# Fitting a nanobody to a fungal homing endonuclease

An arginine stood out from one helix of the target, a homing endonuclease from Jimgerdemannia flammicorona, with a long, positively charged side chain. The site around it combined a partly hydrophobic helical face with a neighbouring strand and loop. The binder was a nanobody of 125 residues. None of these binders was made or assayed, and every structure and binding effect is a computed prediction.

Target sequence, possibly a single domain of the protein: MGVKLIPEGHIMYLLLSPIALAHWIMSDGQSHGNLGLFLCTHSFSIPDVVRLMNVLMVRYNLDCTLRMDHGKYPMIYIQARSMPKLQTIVSSYMDPSMLYKIQHIPPKMSISLSLE

Starting nanobody: QVQLVESGGGSVQAGGSLRLSCAASGNTSSILSMGWFRQGPGKEREGVASIIIDDGDTYYTDSVKGRFTISQDNAKNTIYLQMNSLKPEDTAMYFCAGLVLTYYDGDDLTLKRYWGRGTQVTVSS

Predicted structure:
Amino acid sequence: MGVKLIPEGHIMYLLLSPIALAHWIMSDGQSHGNLGLFLCTHSFSIPDVVRLMNVLMVRYNLDCTLRMDHGKYPMIYIQARSMPKLQTIVSSYMDPSMLYKIQHIPPKMSISLSLE
Amino acid sequence: QVQLVESGGGSVQAGGSLRLSCAASGNTSSILSMGWFRQGPGKEREGVASIIIDDGDTYYTDSVKGRFTISQDNAKNTIYLQMNSLKPEDTAMYFCAGLVLTYYDGDDLTLKRYWGRGTQVTVSS
Repeated sequence: MGVKLIPEGHIMYLLLSPIALAHWIMSDGQSHGNLGLFLCTHSFSIPDVVRLMNVLMVRYNLDCTLRMDHGKYPMIYIQARSMPKLQTIVSSYMDPSMLYKIQHIPPKMSISLSLE
Repeated sequence: QVQLVESGGGSVQAGGSLRLSCAASGNTSSILSMGWFRQGPGKEREGVASIIIDDGDTYYTDSVKGRFTISQDNAKNTIYLQMNSLKPEDTAMYFCAGLVLTYYDGDDLTLKRYWGRGTQVTVSS
């Protein structure tokens, strides 16, 4: 059984190390076109997903939102602006062939680029 | 809308103690978690401690474990951070934050992080 998320929040904080986060990204991460990163949380209840988001936001200071896939399955979306920080946390623990999942090309904010 | 107001900051010598409070007002029933972040001089903001409102589960960053305690008083919609054995490196602006459910229609939902204005903690050696 791989390192999966634990139901109790304080244990999640202890077990969601940079290494564990890297493995979660490699297993269940889905790049959003060089913007942010979706993390699949299909098997978790909303309270458990909130605990996971709290770890990401508090331990790692990552900006996250919660989205529903097909109206049924919660997914955590790590915002594009947090991707450089995410890269510093996890890149050394990821297989080089999977680094594409966290590649990020930020939109230029001062030049007023088209969005989405 | 949710408003968060911190209090209890100040100056103290190393080894001392302070207690921060954060009172929430507005649509407080939608708050799912609350916590403390801090930003020291020239540093990025970092998480310090958090609590899940529903069940009281807590988290602490490694540098404060055993010294800081987060707690809640649900009747007052308030969380606290008891800070003991303070060190000069704990010097920072401390911000209260809340994770709030701002939208839900049965299919889609939005969680948004709300911030207080911060309270300064200064620890002199």

Residues are numbered sequentially along each chain, without an antibody numbering scheme. In the starting model, the binder's CDR2 loop faced that arginine, Arg51, while CDR3 reached across target Met53 and Met57 to Leu66 on the strand. Each step introduced one or more mutations into the best design so far, called the template, and was judged against it.

## Step 1: K112D

This step looked at K112D, in CDR3. The prediction was enhanced binding.

Neither lysine nor aspartate touched the target consistently, but the residues nearby changed their contacts. Binder Leu109 and Leu111 gained backbone-to-backbone hydrogen bonds with target Met68 and Leu66, and binder Asp108 gained a hydrogen bond to the backbone of target His70. In exchange, binder Ser50 lost its contacts with target Asn54 and Val58, and binder Ile52 drew away from Asn54.

The charge reversal may have helped indirectly, by letting CDR3 lie along the target strand as strands pair in a β-sheet. K112D entered the template.

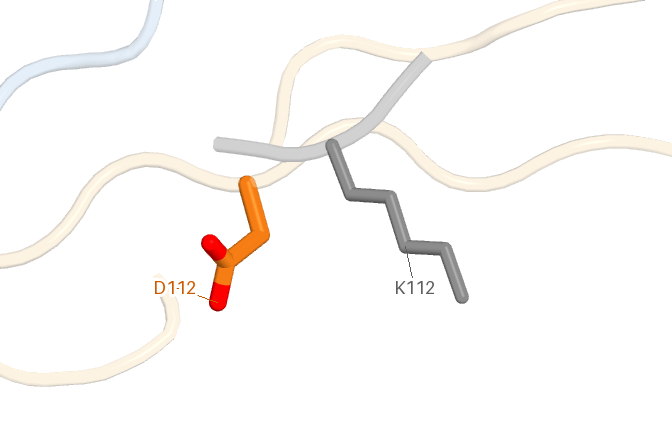
Close-up of K112D, with the old side chain gray and the new one orange; target residues, blue in these close-ups, are too distant to appear here. Each close-up shows one of several predicted models, with close polar atoms joined by dashes; the text goes by what most predictions agree on, which may be fewer bonds.

## Step 2: Y59S

One change was made to the binder: Y59S, in CDR2. The predicted outcome for binding was a steep decline.

Tyr59 had rested against target Tyr13 and Val58, and with serine in its place the complex could no longer be modelled reliably. Serine keeps a hydroxyl group but lacks the ring, which suggests that the broad aromatic surface was what mattered against these helical residues. Tyr59 was retained.

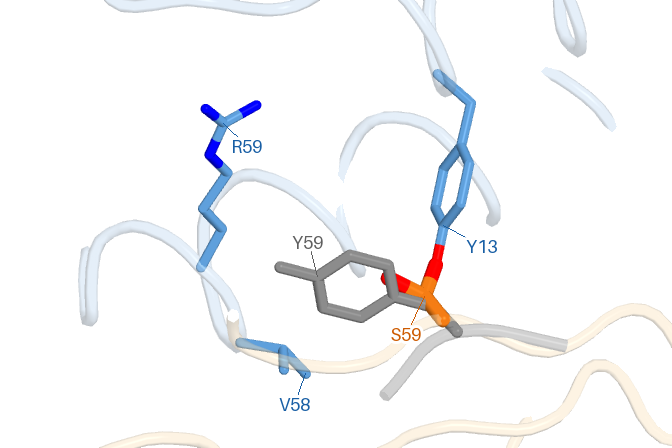
Close-up of Y59S with target Tyr13, Val58 and Arg59.

## Step 3: D55N

The D55N variant, altered in CDR2, was predicted to bind the target less well than the template.

Asp55 had formed a salt bridge with target Arg51, whereas asparagine only grazed it. The two side chains are almost the same size and shape, so the comparison points to the negative charge as the useful feature. The template kept its aspartate.

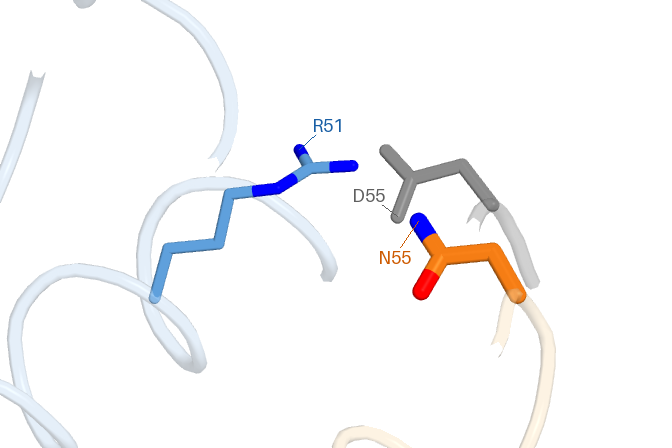
Close-up of D55N with target Arg51.

## Step 4: L109M

Next came L109M, in CDR3. The predicted call was essentially no effect on binding.

Leucine had packed against target Leu66 and Met68. Methionine kept both the packing and the backbone hydrogen bond with Met68, but exchanged Leu66 for target Ile46. One hydrophobic contact apparently stood in for another, and the mutation was not adopted.

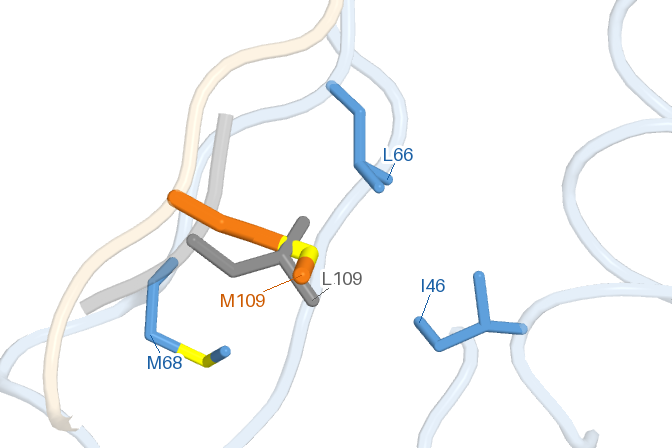
Close-up of L109M with target Ile46, Leu66 and Met68.

## Step 5: I52E

The binder received the CDR2 mutation I52E. The computed result was a large loss of binding.

Ile52 had lain against target Arg51, and the glutamate variant yielded no dependable binding arrangement. An acid beside an arginine might seem attractive, but binder Asp55 and Asp57 already supplied negative charge there. A further carboxylate may have repelled them, while replacing a nonpolar surface suited to the arginine's hydrocarbon stem. Ile52 stayed.

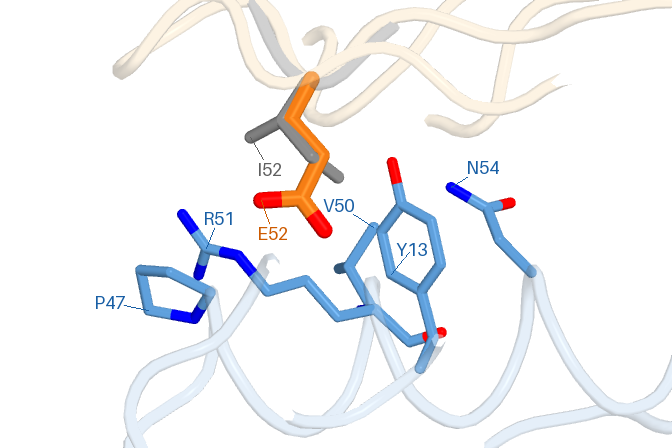
Close-up of I52E, with the variant laid onto the earlier design's pose, showing target Tyr13, Pro47, Val50, Arg51 and Asn54.

## Step 6: L111I

Against this target, the CDR3 variant L111I was predicted to be a far better binder than the template.

Both isomers packed against target Leu66 and made a backbone hydrogen bond with it. The only new contact was elsewhere, between binder Ser50 and target Asn54, so the contacts did not explain the size of the gain. One possibility is that isoleucine, which branches at its β-carbon and favors extended backbones, steadied the pairing with the target strand. L111I was carried forward.

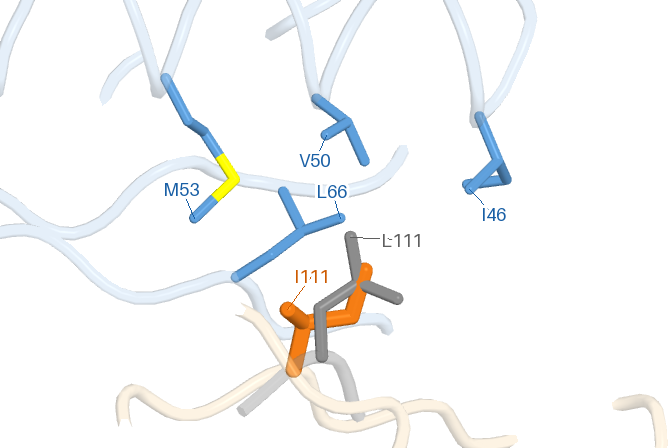
Close-up of L111I with target Ile46, Val50, Met53 and Leu66.

## Step 7: I52Y

This step examined I52Y, in CDR2. Predicted binding was about the same.

Tyrosine kept the contact with target Arg51 and extended to Pro47 and Val50, while framework Phe37 of the binder picked up target Val58. The position evidently had room for a ring, which, unlike glutamate, offered an uncharged surface to the arginine. The wider contact brought no clear advantage, however, and isoleucine was kept.

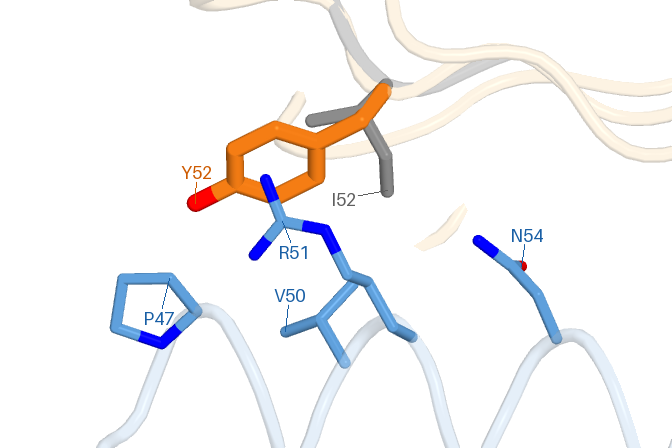
Close-up of I52Y with target Pro47, Val50, Arg51 and Asn54.

## Step 8: I52V, D107Y and R113Y

Three changes were made together: I52V in CDR2, and D107Y and R113Y in CDR3. The predicted outcome was a decline in binding.

The shorter Val52 only brushed target Val50, Arg51 and Asn54. Tyr107 still packed on target His70 and bonded to the backbone of Gly71, but lost the backbone hydrogen bond with His70. Tyr113 kept the contact with target Met57 and gained a hydrogen bond to Asn54, at the cost of the arginine's salt bridge with target Asp63.

Elsewhere, binder Phe37, Asp112 and Trp115 gained packing, while binder Leu99 lost its contact with target Met57. The lost polar interactions and the looser fit at position 52 were plausible causes, but their effects could not be separated. The template was unchanged.

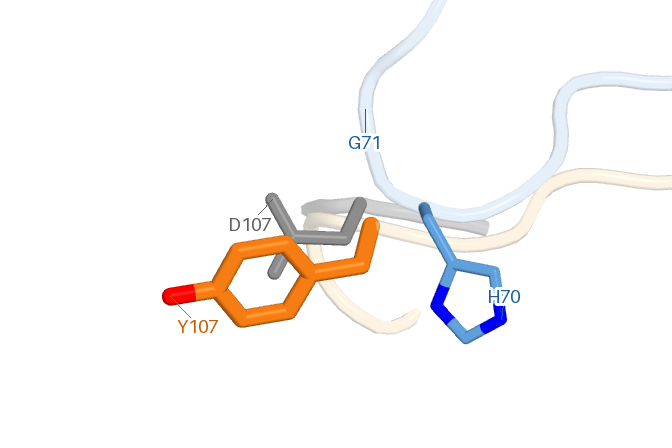
Close-up of D107Y with target His70 and Gly71.

## Step 9: I52D, G106Q and I111Y

The variant combining I52D in CDR2 with G106Q and I111Y in CDR3 was predicted to bind much more poorly than the template.

No reliable complex emerged. In the template, Ile52 had packed on target Arg51, Gly106 had just reached target Met68, and Ile111 had lain against target Leu66. Aspartate at 52 echoed the earlier glutamate, glutamine could have restricted a flexible loop, and tyrosine may have been too bulky at 111. Any of these could have contributed, and all three were discarded.

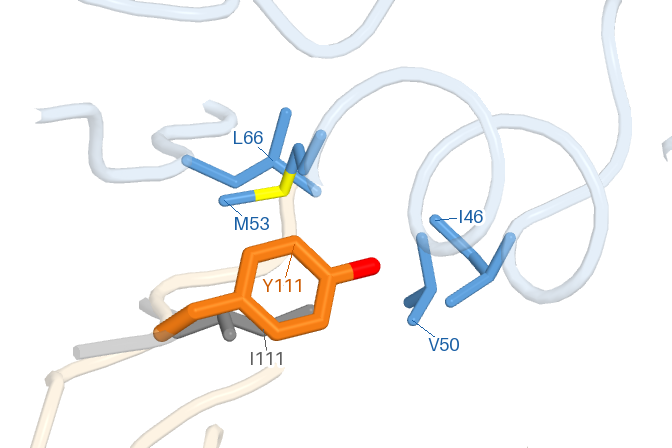
Close-up of I111Y, with the variant laid onto the earlier design's pose, showing target Ile46, Val50, Met53 and Leu66.

## Step 10: T110S

The next mutation examined was T110S, in CDR3. The prediction was little or no change in binding.

Serine packed against target Arg67 as threonine had, and binder Phe37 gained a contact with target Val58. Threonine's methyl group therefore seemed dispensable, but removing it offered no benefit, and Thr110 remained.

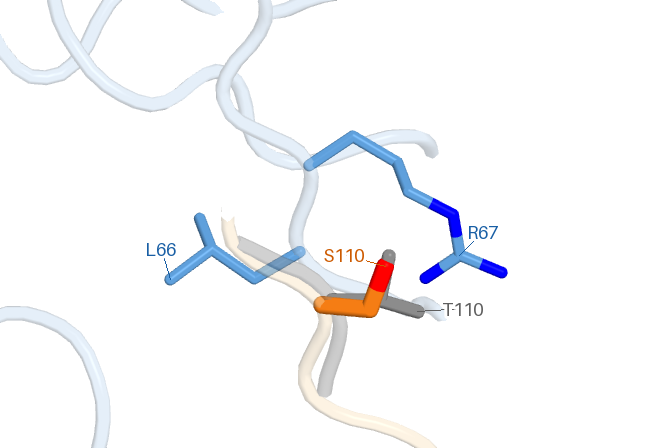
Close-up of T110S with target Leu66 and Arg67.

## Step 11: S30N, T102I and L109F

The binder was changed at three sites: S30N in CDR1, and T102I and L109F in CDR3. The expected outcome for binding was an improvement.

Positions 30 and 102 made no lasting contact with the target before or after. Leu109 had by now been touching target Ile46, Leu66 and Met68. Phenylalanine gave up Leu66 but reached Pro74, and preserved the backbone hydrogen bond with Met68. Nearby, binder Asp108, Ile111 and Asp112 gained packing against target Asp69, Met53 and Thr65, respectively.

A better fit of the ring to this hydrophobic patch is a reasonable interpretation, although L109F was never tried alone and the other mutations may have acted through loop shape. All three entered the template.

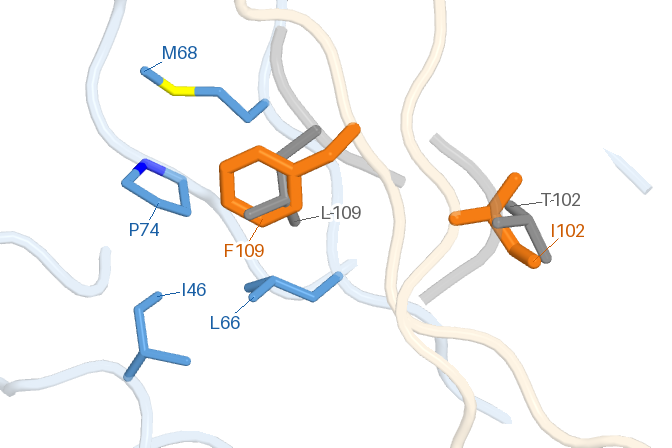
Close-up of L109F and T102I with target Ile46, Leu66, Met68 and Pro74.

## Step 12: D57E

The CDR2 variant D57E was predicted to bind the target about as well as the template.

Glutamate maintained the salt bridge with target Arg51, and its longer side chain added packing and a hydrogen bond with target Tyr13. Either acid seemed able to serve the arginine, and the added contacts may have been offset by the cost of ordering a more flexible side chain. Asp57 was retained.

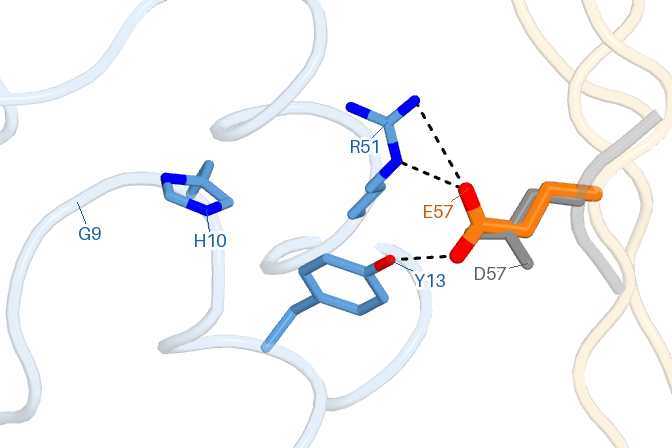
Close-up of D57E with target Gly9, His10, Tyr13 and Arg51.

## Step 13: S50P, D57T and L99P

This step looked at S50P and D57T in CDR2 together with L99P in CDR3. The predicted call was sharply reduced binding.

The variant could not be placed on the target with confidence. Ser50 had packed on target Asn54, Asp57 had paired with target Arg51, and Leu99 had covered target Met53 and Met57. Threonine cannot form a salt bridge, and proline restricts the backbone and removes its amide hydrogen, so both the contacts and the loop shapes may have suffered. No single mutation could be blamed, and none was kept.

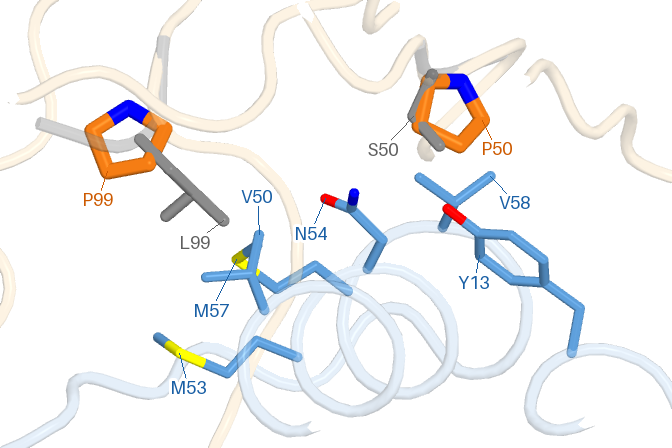
Close-up of L99P and S50P, with the variant laid onto the earlier design's pose, showing target Tyr13, Met53, Asn54, Met57 and Val58.

## Step 14: F109M, T110Y and D112Q

Three changes were made within CDR3: F109M, T110Y and D112Q. The modelled outcome was weaker binding.

Met109 touched only target Ile46, losing the packing on Met68 and Pro74 and the backbone hydrogen bond with Met68. Tyr110 still lay against target Arg67, while Gln112 scarcely reached target Thr65. Binder Asp57 gained a hydrogen bond to the backbone of target Gly9, and binder Tyr59 lost one to target Arg59.

Methionine had supported the backbone bond in step 4, so the looser strand pairing may have reflected the combination of mutations. The template stood.

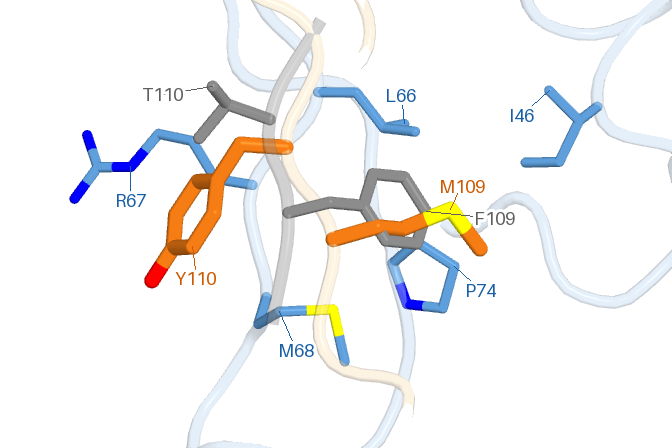
Close-up of F109M and T110Y with target Ile46, Leu66, Arg67, Met68 and Pro74.

## Step 15: I52V, F109Y and D112E

With I52V in CDR2 and F109Y and D112E in CDR3, the variant was predicted to be a worse binder than the template.

Val52 again made only glancing contacts. Tyr109 kept target Ile46 and Pro74 but lost both packing and backbone bonding with Met68, and Glu112 no longer held against target Thr65. Binder Tyr59 shifted from target Arg59 toward Arg51 and Asn54, and binder Ser50 exchanged packing on Asn54 for a hydrogen bond.

The added hydroxyl at 109 may have suited the hydrophobic patch poorly, although the other mutations could also account for the decline. None was adopted.

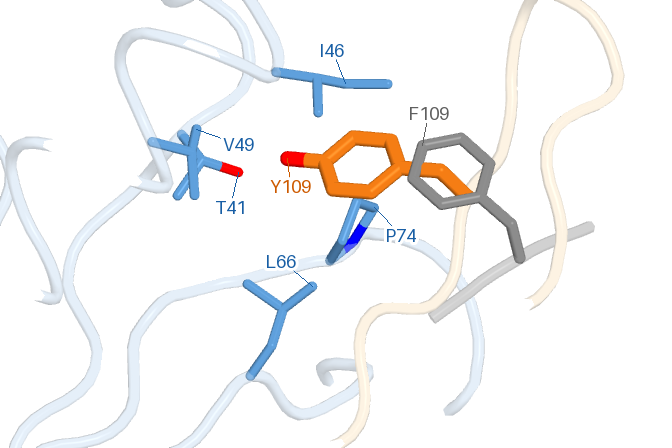
Close-up of F109Y, with the old binder laid onto the new pose, showing target Thr41, Ile46, Val49, Leu66 and Pro74.

## Step 16: T110E

This step examined T110E, in CDR3. The prediction was reduced binding.

Glutamate packed on target Arg67 as threonine had, but formed no salt bridge with it, and binder Ile111 lost its contact with target Met53. A further negative charge between binder Asp108 and Asp112 may have unsettled the segment without earning anything from the arginine. Thr110 was kept.

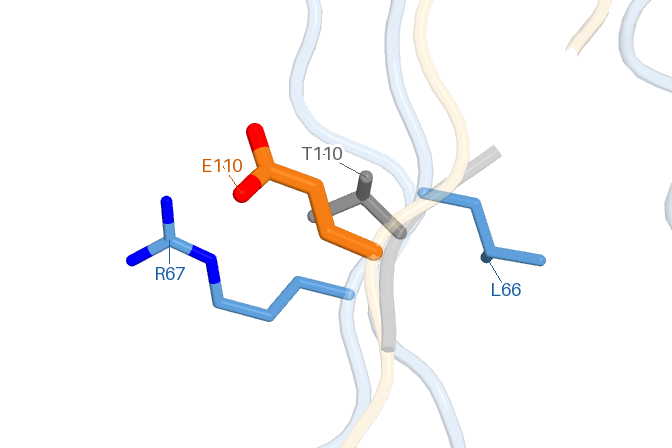
Close-up of T110E with target Leu66 and Arg67.

## The resulting design

The best design was the template established in step 11, carrying S30N, T102I, L109F, L111I and K112D. It was predicted to bind far better than the starting nanobody, and its interface was modelled with confidence.

Final nanobody: QVQLVESGGGSVQAGGSLRLSCAASGNTSNILSMGWFRQGPGKEREGVASIIIDDGDTYYTDSVKGRFTISQDNAKNTIYLQMNSLKPEDTAMYFCAGLVLIYYDGDDFTIDRYWGRGTQVTVSS

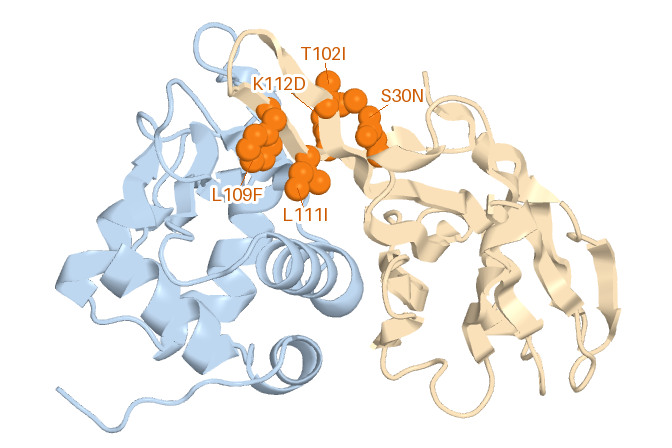
The whole final complex, with the target pale blue, the binder pale orange and the side chains that differ from the start shown as orange spheres.

## What this target wants from a binder

Along the target strand, the predictions favored a CDR3 that made backbone hydrogen bonds with Leu66 and Met68. The preferred binder residues were isoleucine at 111, against target Met53 and Leu66, and aspartate in place of lysine at 112. Position 110 accepted a small hydroxyl-bearing side chain, either threonine or serine. Phenylalanine at 109, against target Ile46, Met68 and Pro74, belonged to the best combination, though its own contribution was not isolated.

Around target Arg51, the predictions favored a negative charge at binder position 55, either acid at 57, and an uncharged packing residue, isoleucine or tyrosine, at 52. Binder Tyr59 appeared essential as an aromatic surface against target Tyr13 and Val58. The best model also retained binder Leu99 over target Met53 and Met57, and the salt bridge from binder Arg113 to target Asp63.

The predictions argued against shrinking Tyr59 to serine, neutralizing Asp55, or placing glutamate at 52 or 110 merely because a target arginine lay nearby. Prolines at 50 and 99, valine or aspartate at 52, and tyrosine at 109 or 111 appeared only in unfavorable combinations and so warranted more tentative caution.